# Binding Along the FliT Helices

## The lone tryptophan

The most distinctive feature of this site was a single tryptophan, the only one in the target chain, set among leucines, valines and a scatter of charged residues. The target was FliT, a flagellar protein from Gammaproteobacteria that is known as an export chaperone in flagellum assembly. The binder was a small helical protein of 64 residues. Structures and binding outcomes alike were computed here, so everything said about affinity is a model's expectation, not a laboratory finding.

Target sequence: MANAVEQLQHTHSSLIDAVKAGDWQQVGELDRLCRDQVRQAMEDPQRDDQQVAVVLEDLSETYREVVALCQAVQGKLAEELQDLQRGRQGAKVYQMFR

Starting binder: PSDEEKIKIVEKQVEEALKEGDIELAKILIQKLELLIVQSEIEKLKKEIQELKEILEKYVGENN

Predicted starting complex, target first:
Amino acid sequence: MANAVEQLQHTHSSLIDAVKAGDWQQVGELDRLCRDQVRQAMEDPQRDDQQVAVVLEDLSETYREVVALCQAVQGKLAEELQDLQRGRQGAKVYQMFR
Amino acid sequence: PSDEEKIKIVEKQVEEALKEGDIELAKILIQKLELLIVQSEIEKLKKEIQELKEILEKYVGENN
Repeated sequence: MANAVEQLQHTHSSLIDAVKAGDWQQVGELDRLCRDQVRQAMEDPQRDDQQVAVVLEDLSETYREVVALCQAVQGKLAEELQDLQRGRQGAKVYQMFR
Repeated sequence: PSDEEKIKIVEKQVEEALKEGDIELAKILIQKLELLIVQSEIEKLKKEIQELKEILEKYVGENN
């Protein structure tokens, strides 16, 4: 069975891809998988405390990167929304006076 | 209202716009819906980051 670090690195890549694709359902499912992987690593009676710390630090950094990417996506969507709203309002007024 | 409640409200607004045939409004509301979903995911992830930091401090102990 793959170790917890290797599993989290794979999940990290999948999370980034899901955010870029706008697949928010997948983001939620992968987040749940991350929590399960952490739980398994921490409940392992044979665990190495240094390995647990590495897993937790890697996951925390992964989540920070994912949050930053989501915030960038959110910013672009907000800008696009504003443009859509301005275009709808401006076209109506402009058409009425032409 | 909770993030889930906000999302549900906008989903209903999308349905109403589509029933009335206002496709441009529906597009705007669908975009707003995605923004709300993204914000909900961001808040969940921030909480998990904080929980992980607390767990890490507990297991590692002092300054790391």

The tryptophan is the target's Trp24. In the starting design, the binder's long second helix ran across it, with the binder's Glu34, Ile37 and Val38 all in contact. Towards one end of that helix, the binder's Ile28, Gln31 and Leu35 lay along the target's Leu77, Leu81, Leu84 and Arg88. Towards the other, the binder's Leu45, Glu48, Ile49 and Leu52 met the target's Arg35, Tyr63 and Arg64, and beyond them the binder's Leu56 and Tyr59 reached the target's Ala53 and Met42. Each variant below was built on the best design up to that point, called the reference.

## Trp24, Tyr63 and Arg35

The first variant carried Glu34→Ser/Ile49→Lys. The binder's Glu34 hydrogen-bonded to the target's Trp24 and packed against Leu77, while Ile49 sat against the target's Tyr63 and Arg64. The binder bearing Glu34→Ser/Ile49→Lys was predicted to stick to the target about as well as the reference, which was kept. Ser34 held the Leu77 contact but lost the hydrogen bond. Lys49 still lay on Tyr63 and Arg64, though it brought a positive charge close to the arginine. That repulsion may have offset small gains nearby, including a new contact between the binder's Glu41 and Trp24.

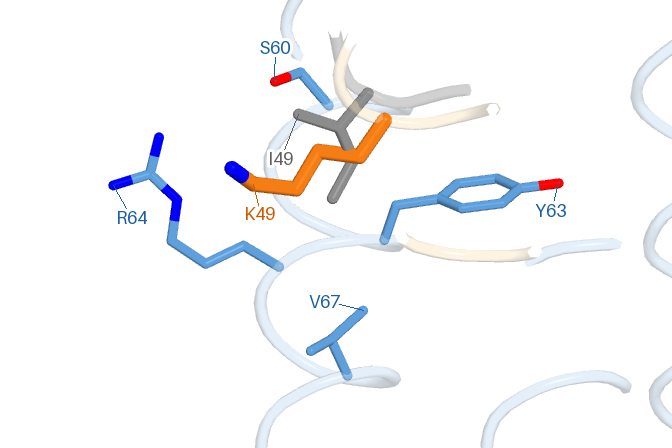
Ile49→Lys beside the target's Tyr63 and Arg64, with the old side chain in gray, the new one in orange and the target's residues in blue. Dashes in these pictures mark polar contacts in a single prediction; only those that persist from model to model count as bonds in the text.

Next came Glu51→Val, further along the same helix. Glu51 formed a salt bridge with the target's Arg35. If we introduced Glu51→Val, the model said, what we would see was steady binding, so the reference stood. Val51 made no lasting contact with the target. Since the binder's Glu48 also paired with Arg35, the second acid was probably redundant.

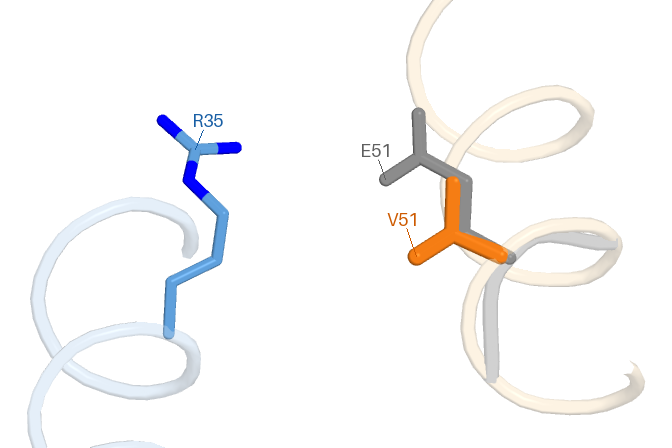
Glu51→Val near the target's Arg35.

## The Arg88 end and the leucine ridge

Leu25→Val tested the start of the binder's second helix, where Leu25 came only loosely near the target's Arg88. Where Leu25→Val was made, this binder's predicted affinity slipped, and the reference was retained. The model did not settle on a trustworthy placement for the complex, so there were no new contacts to read. Valine is shorter than leucine, but so slight an original contact does not explain the loss.

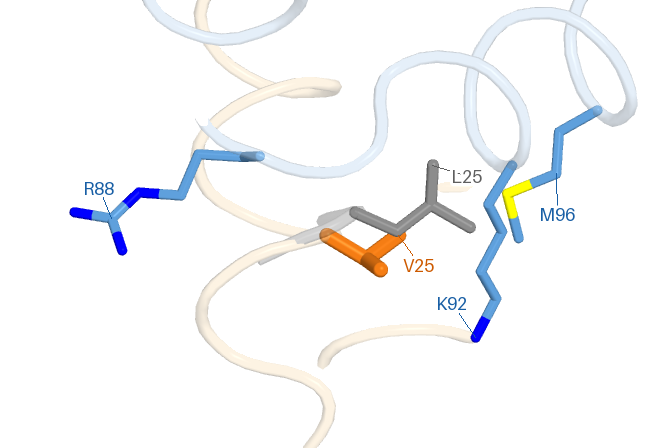
Leu25→Val near the target's Arg88, Lys92 and Met96.

Ile28→Leu/Leu35→Gln altered two residues on the leucine ridge. Ile28 packed against the target's Leu81, Leu84, Gln85 and Arg88; Leu35 covered Gln74, Leu77, Ala78 and Leu81. Predicted affinity class for Ile28→Leu/Leu35→Gln: unaltered, with no change of reference. Leu28 kept all its neighbors except Arg88, as might be expected from a side chain of similar size and greasiness. Gln35 held the ridge only loosely, while the binder's Ile55 gained a contact with the target's Leu56. With both changes made together, their separate effects stayed hidden.

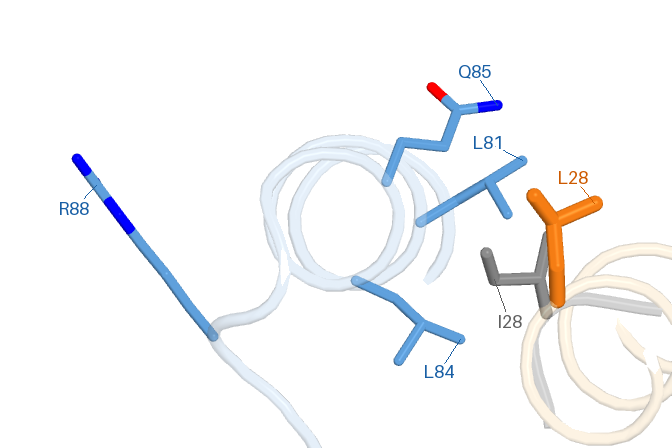
Ile28→Leu against the target's Leu81, Leu84, Gln85 and Arg88.

Glu24→Asp/Leu25→Lys returned to the helix start. Both original residues lay at the fringe of the target's Arg88, neither with a firm contact. The binder bearing Glu24→Asp/Leu25→Lys was predicted to stick to the target worse than the reference, which remained in place. Again the model offered no reliable pose. Lysine would put a positive charge in the neighborhood of Arg88, a plausible cost, but the aspartate change came with it and neither can be blamed alone.

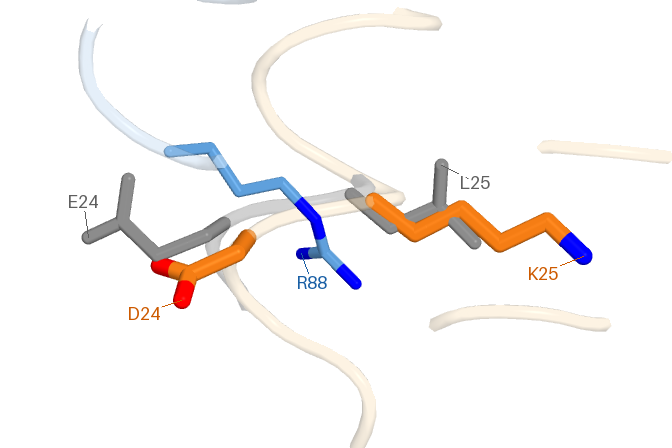
Glu24→Asp and Leu25→Lys near the target's Arg88, with the variant laid onto the earlier design's pose.

Ile28→Tyr/Glu41→Gln paired a ridge residue with one near the tryptophan. Ile28 had the ridge contacts already described, and Glu41 skirted the target's Trp24, Val27 and Gly28. If we introduced Ile28→Tyr/Glu41→Gln, what we would see was predicted to be looser binding, and the reference was unchanged. No dependable placement emerged. The larger, aromatic tyrosine may have been too bulky for the space isoleucine filled, though this variant could not separate it from the change at position 41.

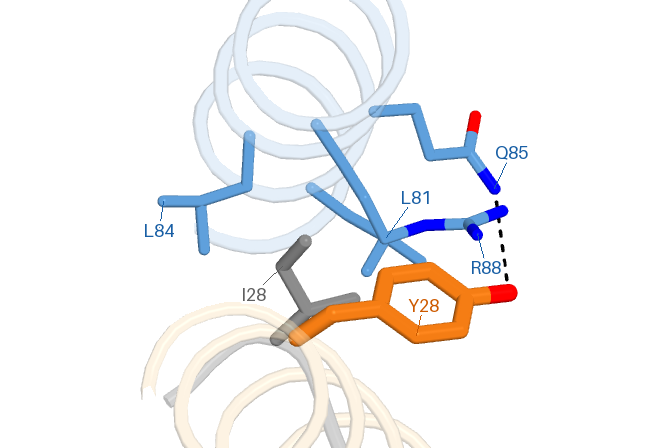
Ile28→Tyr against the target's Leu81, Leu84, Gln85 and Arg88.

Glu24→Asn was then made alone, removing the negative charge that sat near the target's Arg88 without a firm contact. Where Glu24→Asn was made, this binder's predicted affinity slipped, leaving the reference as before. With no pose the model trusted, the contacts could not say why. Losing an acid near an arginine is a possible cause, but only a tentative one.

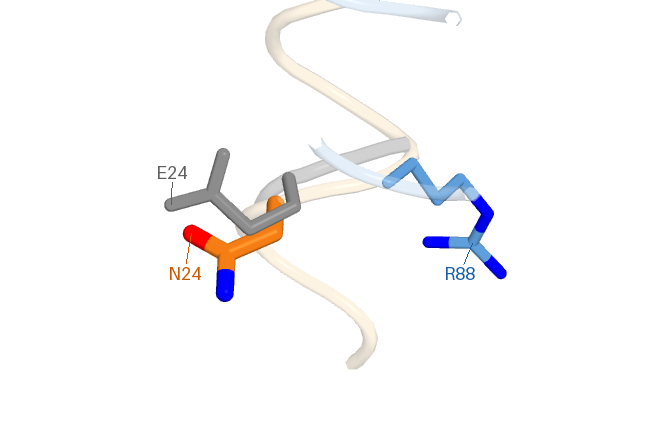
Glu24→Asn near the target's Arg88.

Ile28→Gly/Lys53→His revisited the ridge and added a change at Lys53, which had no steady contact with the target. Predicted affinity class for Ile28→Gly/Lys53→His: compromised, so the reference held. Once more the complex could not be placed with confidence. Glycine has no side chain with which to cover the target's leucines, which is the likelier source of the loss, although the histidine change was not tested separately.

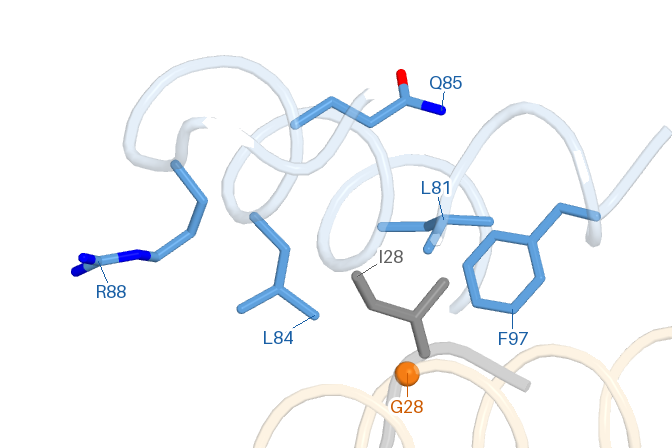
Ile28→Gly near the target's Leu81, Leu84, Gln85, Arg88 and Phe97.

## Arg64 and Asp31

Ile49→Gln went back to the residue lying on the target's Tyr63 and Arg64, this time as a single change. The binder bearing Ile49→Gln was predicted to stick to the target far better than the reference, and it became the new reference. Gln49 touched the same two residues. Around it, the binder's Lys32 gained Leu81, Ile42 gained Gln74 and Leu45 gained Asp31, while Val38 lost Cys70 and Leu45 lost Val66 and Val67. A polar, uncharged side chain may suit the mixed surface of tyrosine and arginine, avoiding the like charge that lysine brought. The contacts alone do not account for so large a gain.

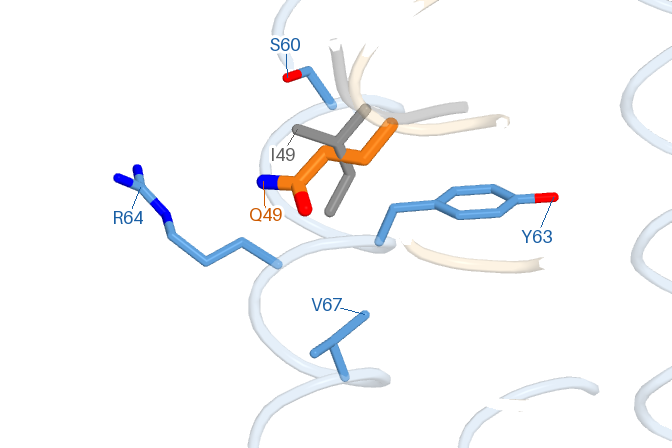
Ile49→Gln beside the target's Ser60, Tyr63, Arg64 and Val67.

Lys44→Glu reversed a charge in the middle of the helix, where Lys44 lay loosely near the target's Asp31. If we introduced Lys44→Glu, what we would see was, by prediction, steady binding; the Gln49 design stayed as the reference. The backbone of Glu44 formed a hydrogen bond to the target's Arg35. That bond did not involve the new side chain, and the original lysine had no firm contact to lose, which may be why little changed.

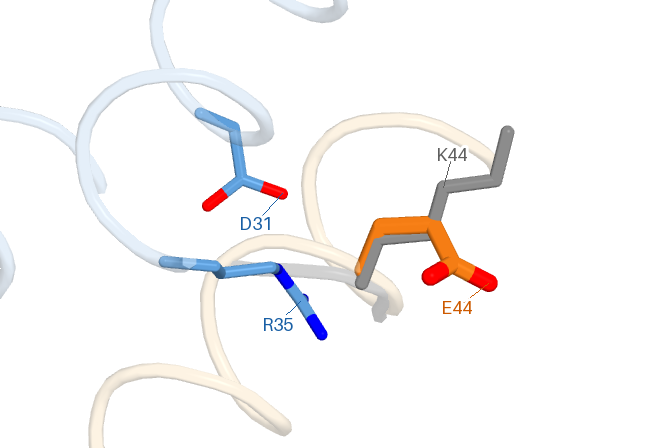
Lys44→Glu near the target's Asp31 and Arg35.

## From Glu80 to the Met42 corner

Gln31→Lys/Val60→Phe changed two distant points. Gln31 hydrogen-bonded to Glu80 and to the backbone of Leu77 on the target, and packed on Leu81 and Leu84. Val60, near the binder's far end, had no steady contact. Where Gln31→Lys/Val60→Phe was made, this binder's predicted affinity climbed, and the pair was carried forward into a new reference. Lys31 formed a salt bridge with Glu80 and packed on Leu77, Leu81 and Leu84. Phe60 covered the target's Met42, Asp49, Val52 and Ala53, while the neighboring Tyr59 gave up its contacts with Asp49 and Val52. Opposite charge at one site and a large aromatic surface at the other both fit the gain, but their shares could not be divided.

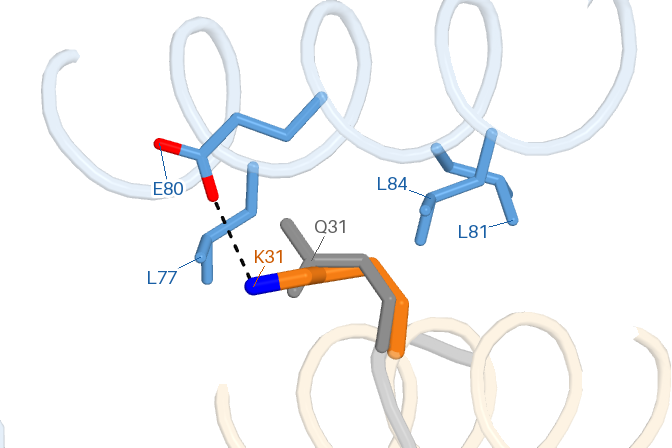
Gln31→Lys against the target's Leu77, Glu80, Leu81 and Leu84.

Leu35→Phe/Glu48→Lys came next. Leu35 packed on the target's Gln74, Leu77, Ala78 and Leu81, and Glu48 combined a salt bridge to Arg35 with packing on Arg35 and Tyr63. Predicted affinity class for Leu35→Phe/Glu48→Lys: compromised, and the reference was not replaced. Phe35 kept its neighbors except Leu81. Lys48 still touched Arg35 and Tyr63 but now set positive against positive, the clearest likely cause. Hydrogen bonds from the binder's Glu34 to Trp24 and Gln39 to Gln74 also disappeared. The phenylalanine's own effect remained unknown.

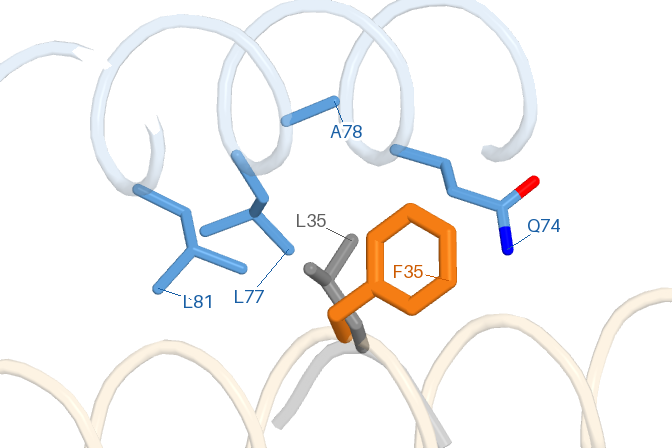
Leu35→Phe against the target's Gln74, Leu77, Ala78 and Leu81.

## Along Glu80 and Leu81

Lys31→Arg/Lys32→Trp altered adjacent residues. Lys31 held its salt bridge to the target's Glu80 and packed on Leu77, Leu81 and Leu84, while Lys32 touched Leu81. The binder bearing Lys31→Arg/Lys32→Trp was predicted to stick to the target far worse than the reference, which was left as it stood. Arg31 preserved the salt bridge but lost Leu81 and Leu84. Trp32 kept Leu81 and added Met96 and Phe97. The lost leucine packing may have contributed, yet the contacts do not explain the size of the drop, nor which change mattered more.

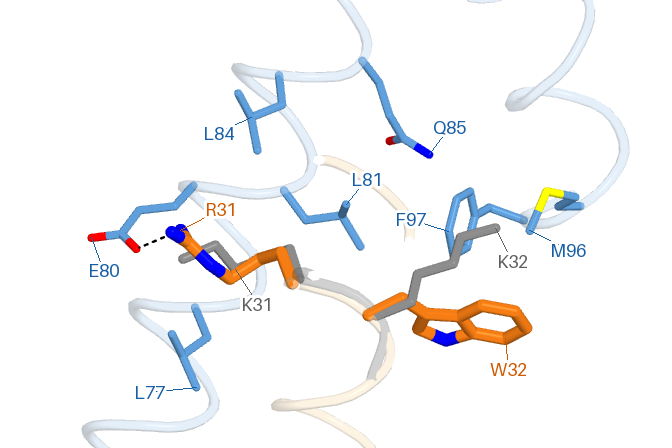
Lys31→Arg and Lys32→Trp near the target's Leu77, Glu80, Leu81, Leu84, Met96 and Phe97.

Lys27→Trp/Lys31→Arg tried arginine again with a different partner. Lys27 packed on the target's Leu84, and Lys31 had the contacts just described. If we introduced Lys27→Trp/Lys31→Arg, what we would see was predicted to be looser binding, and the reference was kept. Trp27 found no steady contact, and Arg31 kept only Leu81, losing the Glu80 salt bridge. The binder's Glu24 gained a salt bridge with Arg88, apparently too little to compensate for the contacts lost along the ridge.

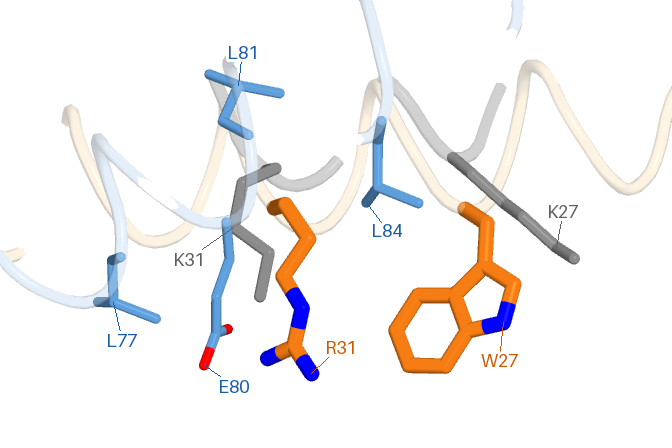
Lys27→Trp and Lys31→Arg near the target's Leu77, Glu80, Leu81 and Leu84.

## Arg88 and Arg35 in the newer background

Glu24→Asn was repeated alone on the newer reference, where Glu24 again lay only loosely by the target's Arg88. Where Glu24→Asn was made, this binder's predicted affinity was preserved, and the reference did not move. Asn24 sat near Arg88 just as loosely. The same change had looked harmful in the starting design; perhaps the strengthened interface elsewhere made this edge less important.

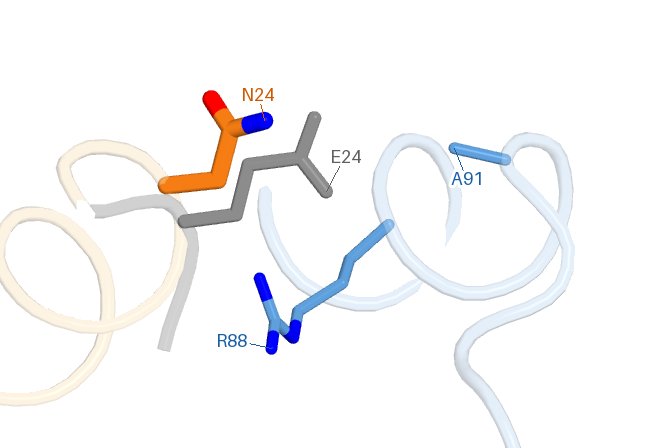
Glu24→Asn near the target's Arg88 and Ala91.

Glu24→Trp/Glu41→Gln combined that edge with the residue skirting the target's Trp24, Val27 and Gly28. Predicted affinity class for Glu24→Trp/Glu41→Gln: unaltered, so no update followed. The binder's new Trp24 packed on the target's Gly87 and Arg88, and Gln41 stayed as loosely placed as the glutamate before it. Extra aromatic surface at this edge brought no visible benefit, though an opposing effect from Gln41 could not be excluded.

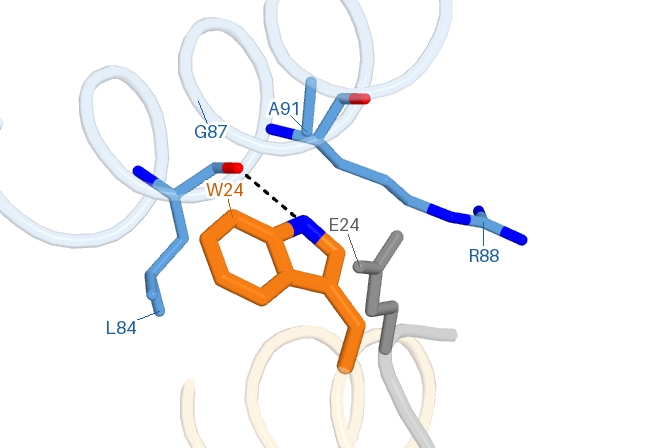
Glu24→Trp near the target's Leu84, Gly87, Arg88 and Ala91.

Glu51→Asn again removed the salt bridge between the binder's Glu51 and the target's Arg35. The binder bearing Glu51→Asn was predicted to stick to the target as well as the reference, which carried on. Asn51 made no steady contact. As with valine earlier, the loss was tolerated, probably because Glu48 still paired with Arg35.

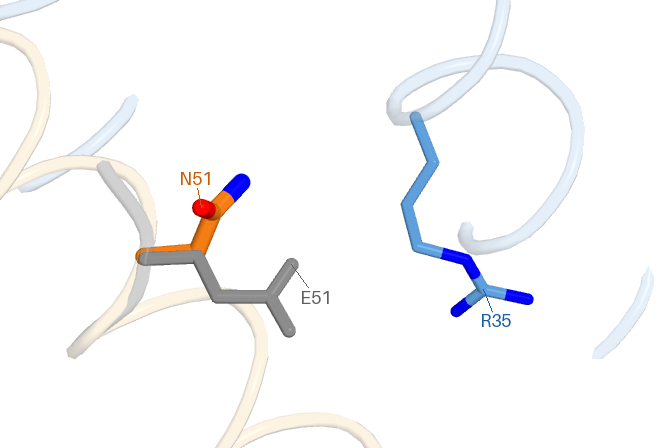
Glu51→Asn near the target's Arg35.

## Trp24, Gln74 and Met42

Glu41→Leu/Glu62→Ile replaced two acids. Glu41 hovered by the target's Trp24, Val27 and Gly28 without packing firmly, and Glu62, in the binder's tail, had no steady contact. If we introduced Glu41→Leu/Glu62→Ile, what we would see was, by prediction, tighter binding, and this design became the reference. Leu41 packed on Trp24 and Val27, and Ile62 touched the target's Glu57. The binder's Val38 also gained Cys70, and Leu45 gained Val66. A greasy side chain suits the tryptophan and valine better than a charged one, a likely reason, but the share owed to Ile62 was not isolated.

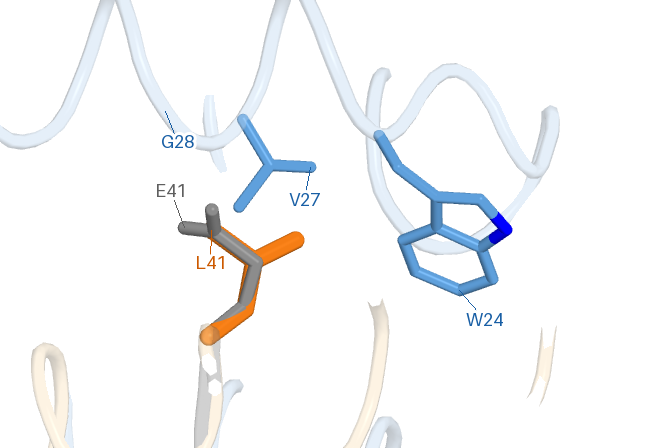
Glu41→Leu against the target's Trp24, Val27 and Gly28.

Gln39→Met/Ile55→Leu followed. Gln39 hydrogen-bonded to the target's Gln74, and Ile55 packed on Met42. Where Gln39→Met/Ile55→Leu was made, this binder's predicted affinity was preserved, and the reference was unchanged. Met39 packed on Gln74 without the hydrogen bond, Leu55 stayed on Met42, and the binder's Val38 gained Leu77. Packing may have made up for the lost polar contact, while leucine for isoleucine was a near match in size.

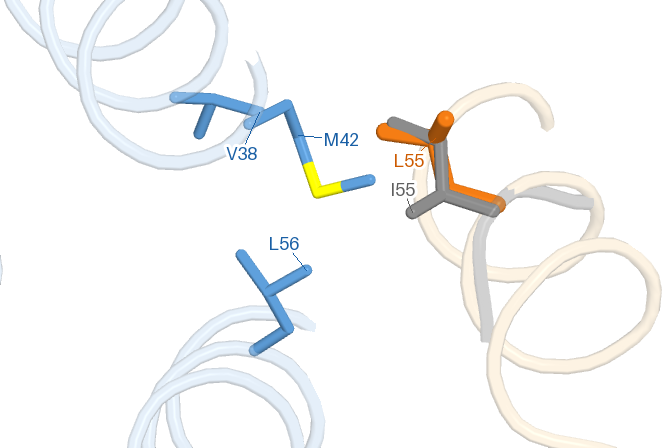
Ile55→Leu near the target's Val38, Met42 and Leu56.

## The assembled interface

The best design overall was therefore the one that joined Ile49→Gln, Gln31→Lys/Val60→Phe and Glu41→Leu/Glu62→Ile. It was predicted to bind far better than the starting binder, with a confidently modelled interface.

Final binder: PSDEEKIKIVEKQVEEALKEGDIELAKILIKKLELLIVQSLIEKLKKEQQELKEILEKYFGINN

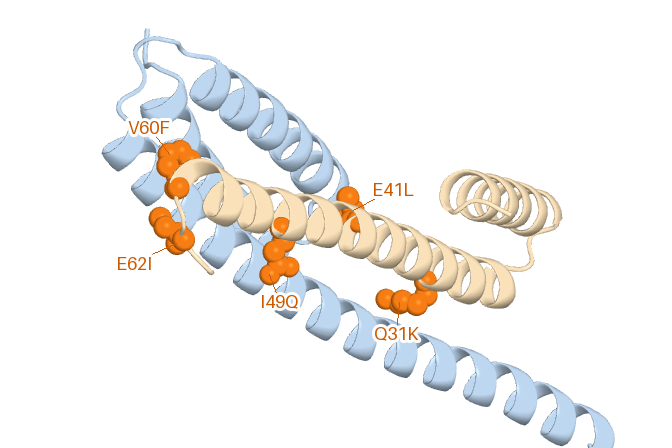
The whole final complex, with the target in pale blue, the binder in pale orange and the side chains that differ from the start as orange spheres.

## What this target wants from a binder

The predictions favored a long helix that met each stretch of FliT with matching chemistry. On the ridge of Leu81, Leu84 and Arg88, binder position 28 favored a mid-sized greasy side chain: isoleucine served, leucine was tolerated alongside another change, and the variants with tyrosine or glycine fared worse. Position 31 favored lysine, which joined a salt bridge to Glu80 with packing on the leucines; both variants with arginine there lost ground, though each also carried a tryptophan nearby.

Around Trp24 and Val27, leucine at position 41 looked better suited than an acid or glutamine. At Tyr63 and Arg64, glutamine at position 49 had the clearest support, since it was tested alone. By Arg35, an acid at position 48 was worth keeping and a positive charge best avoided, while the acid at position 51 seemed dispensable. An aromatic at position 60 was a promising cover for Met42, Val52 and Ala53, though its gain was shared with Lys31.

The helix start near Arg88 called for caution. Changes at position 25 coincided with predicted losses, and the effect of position 24 depended on the rest of the design. More contact was not reliably better: added tryptophans brought no predicted gain in any variant that carried them.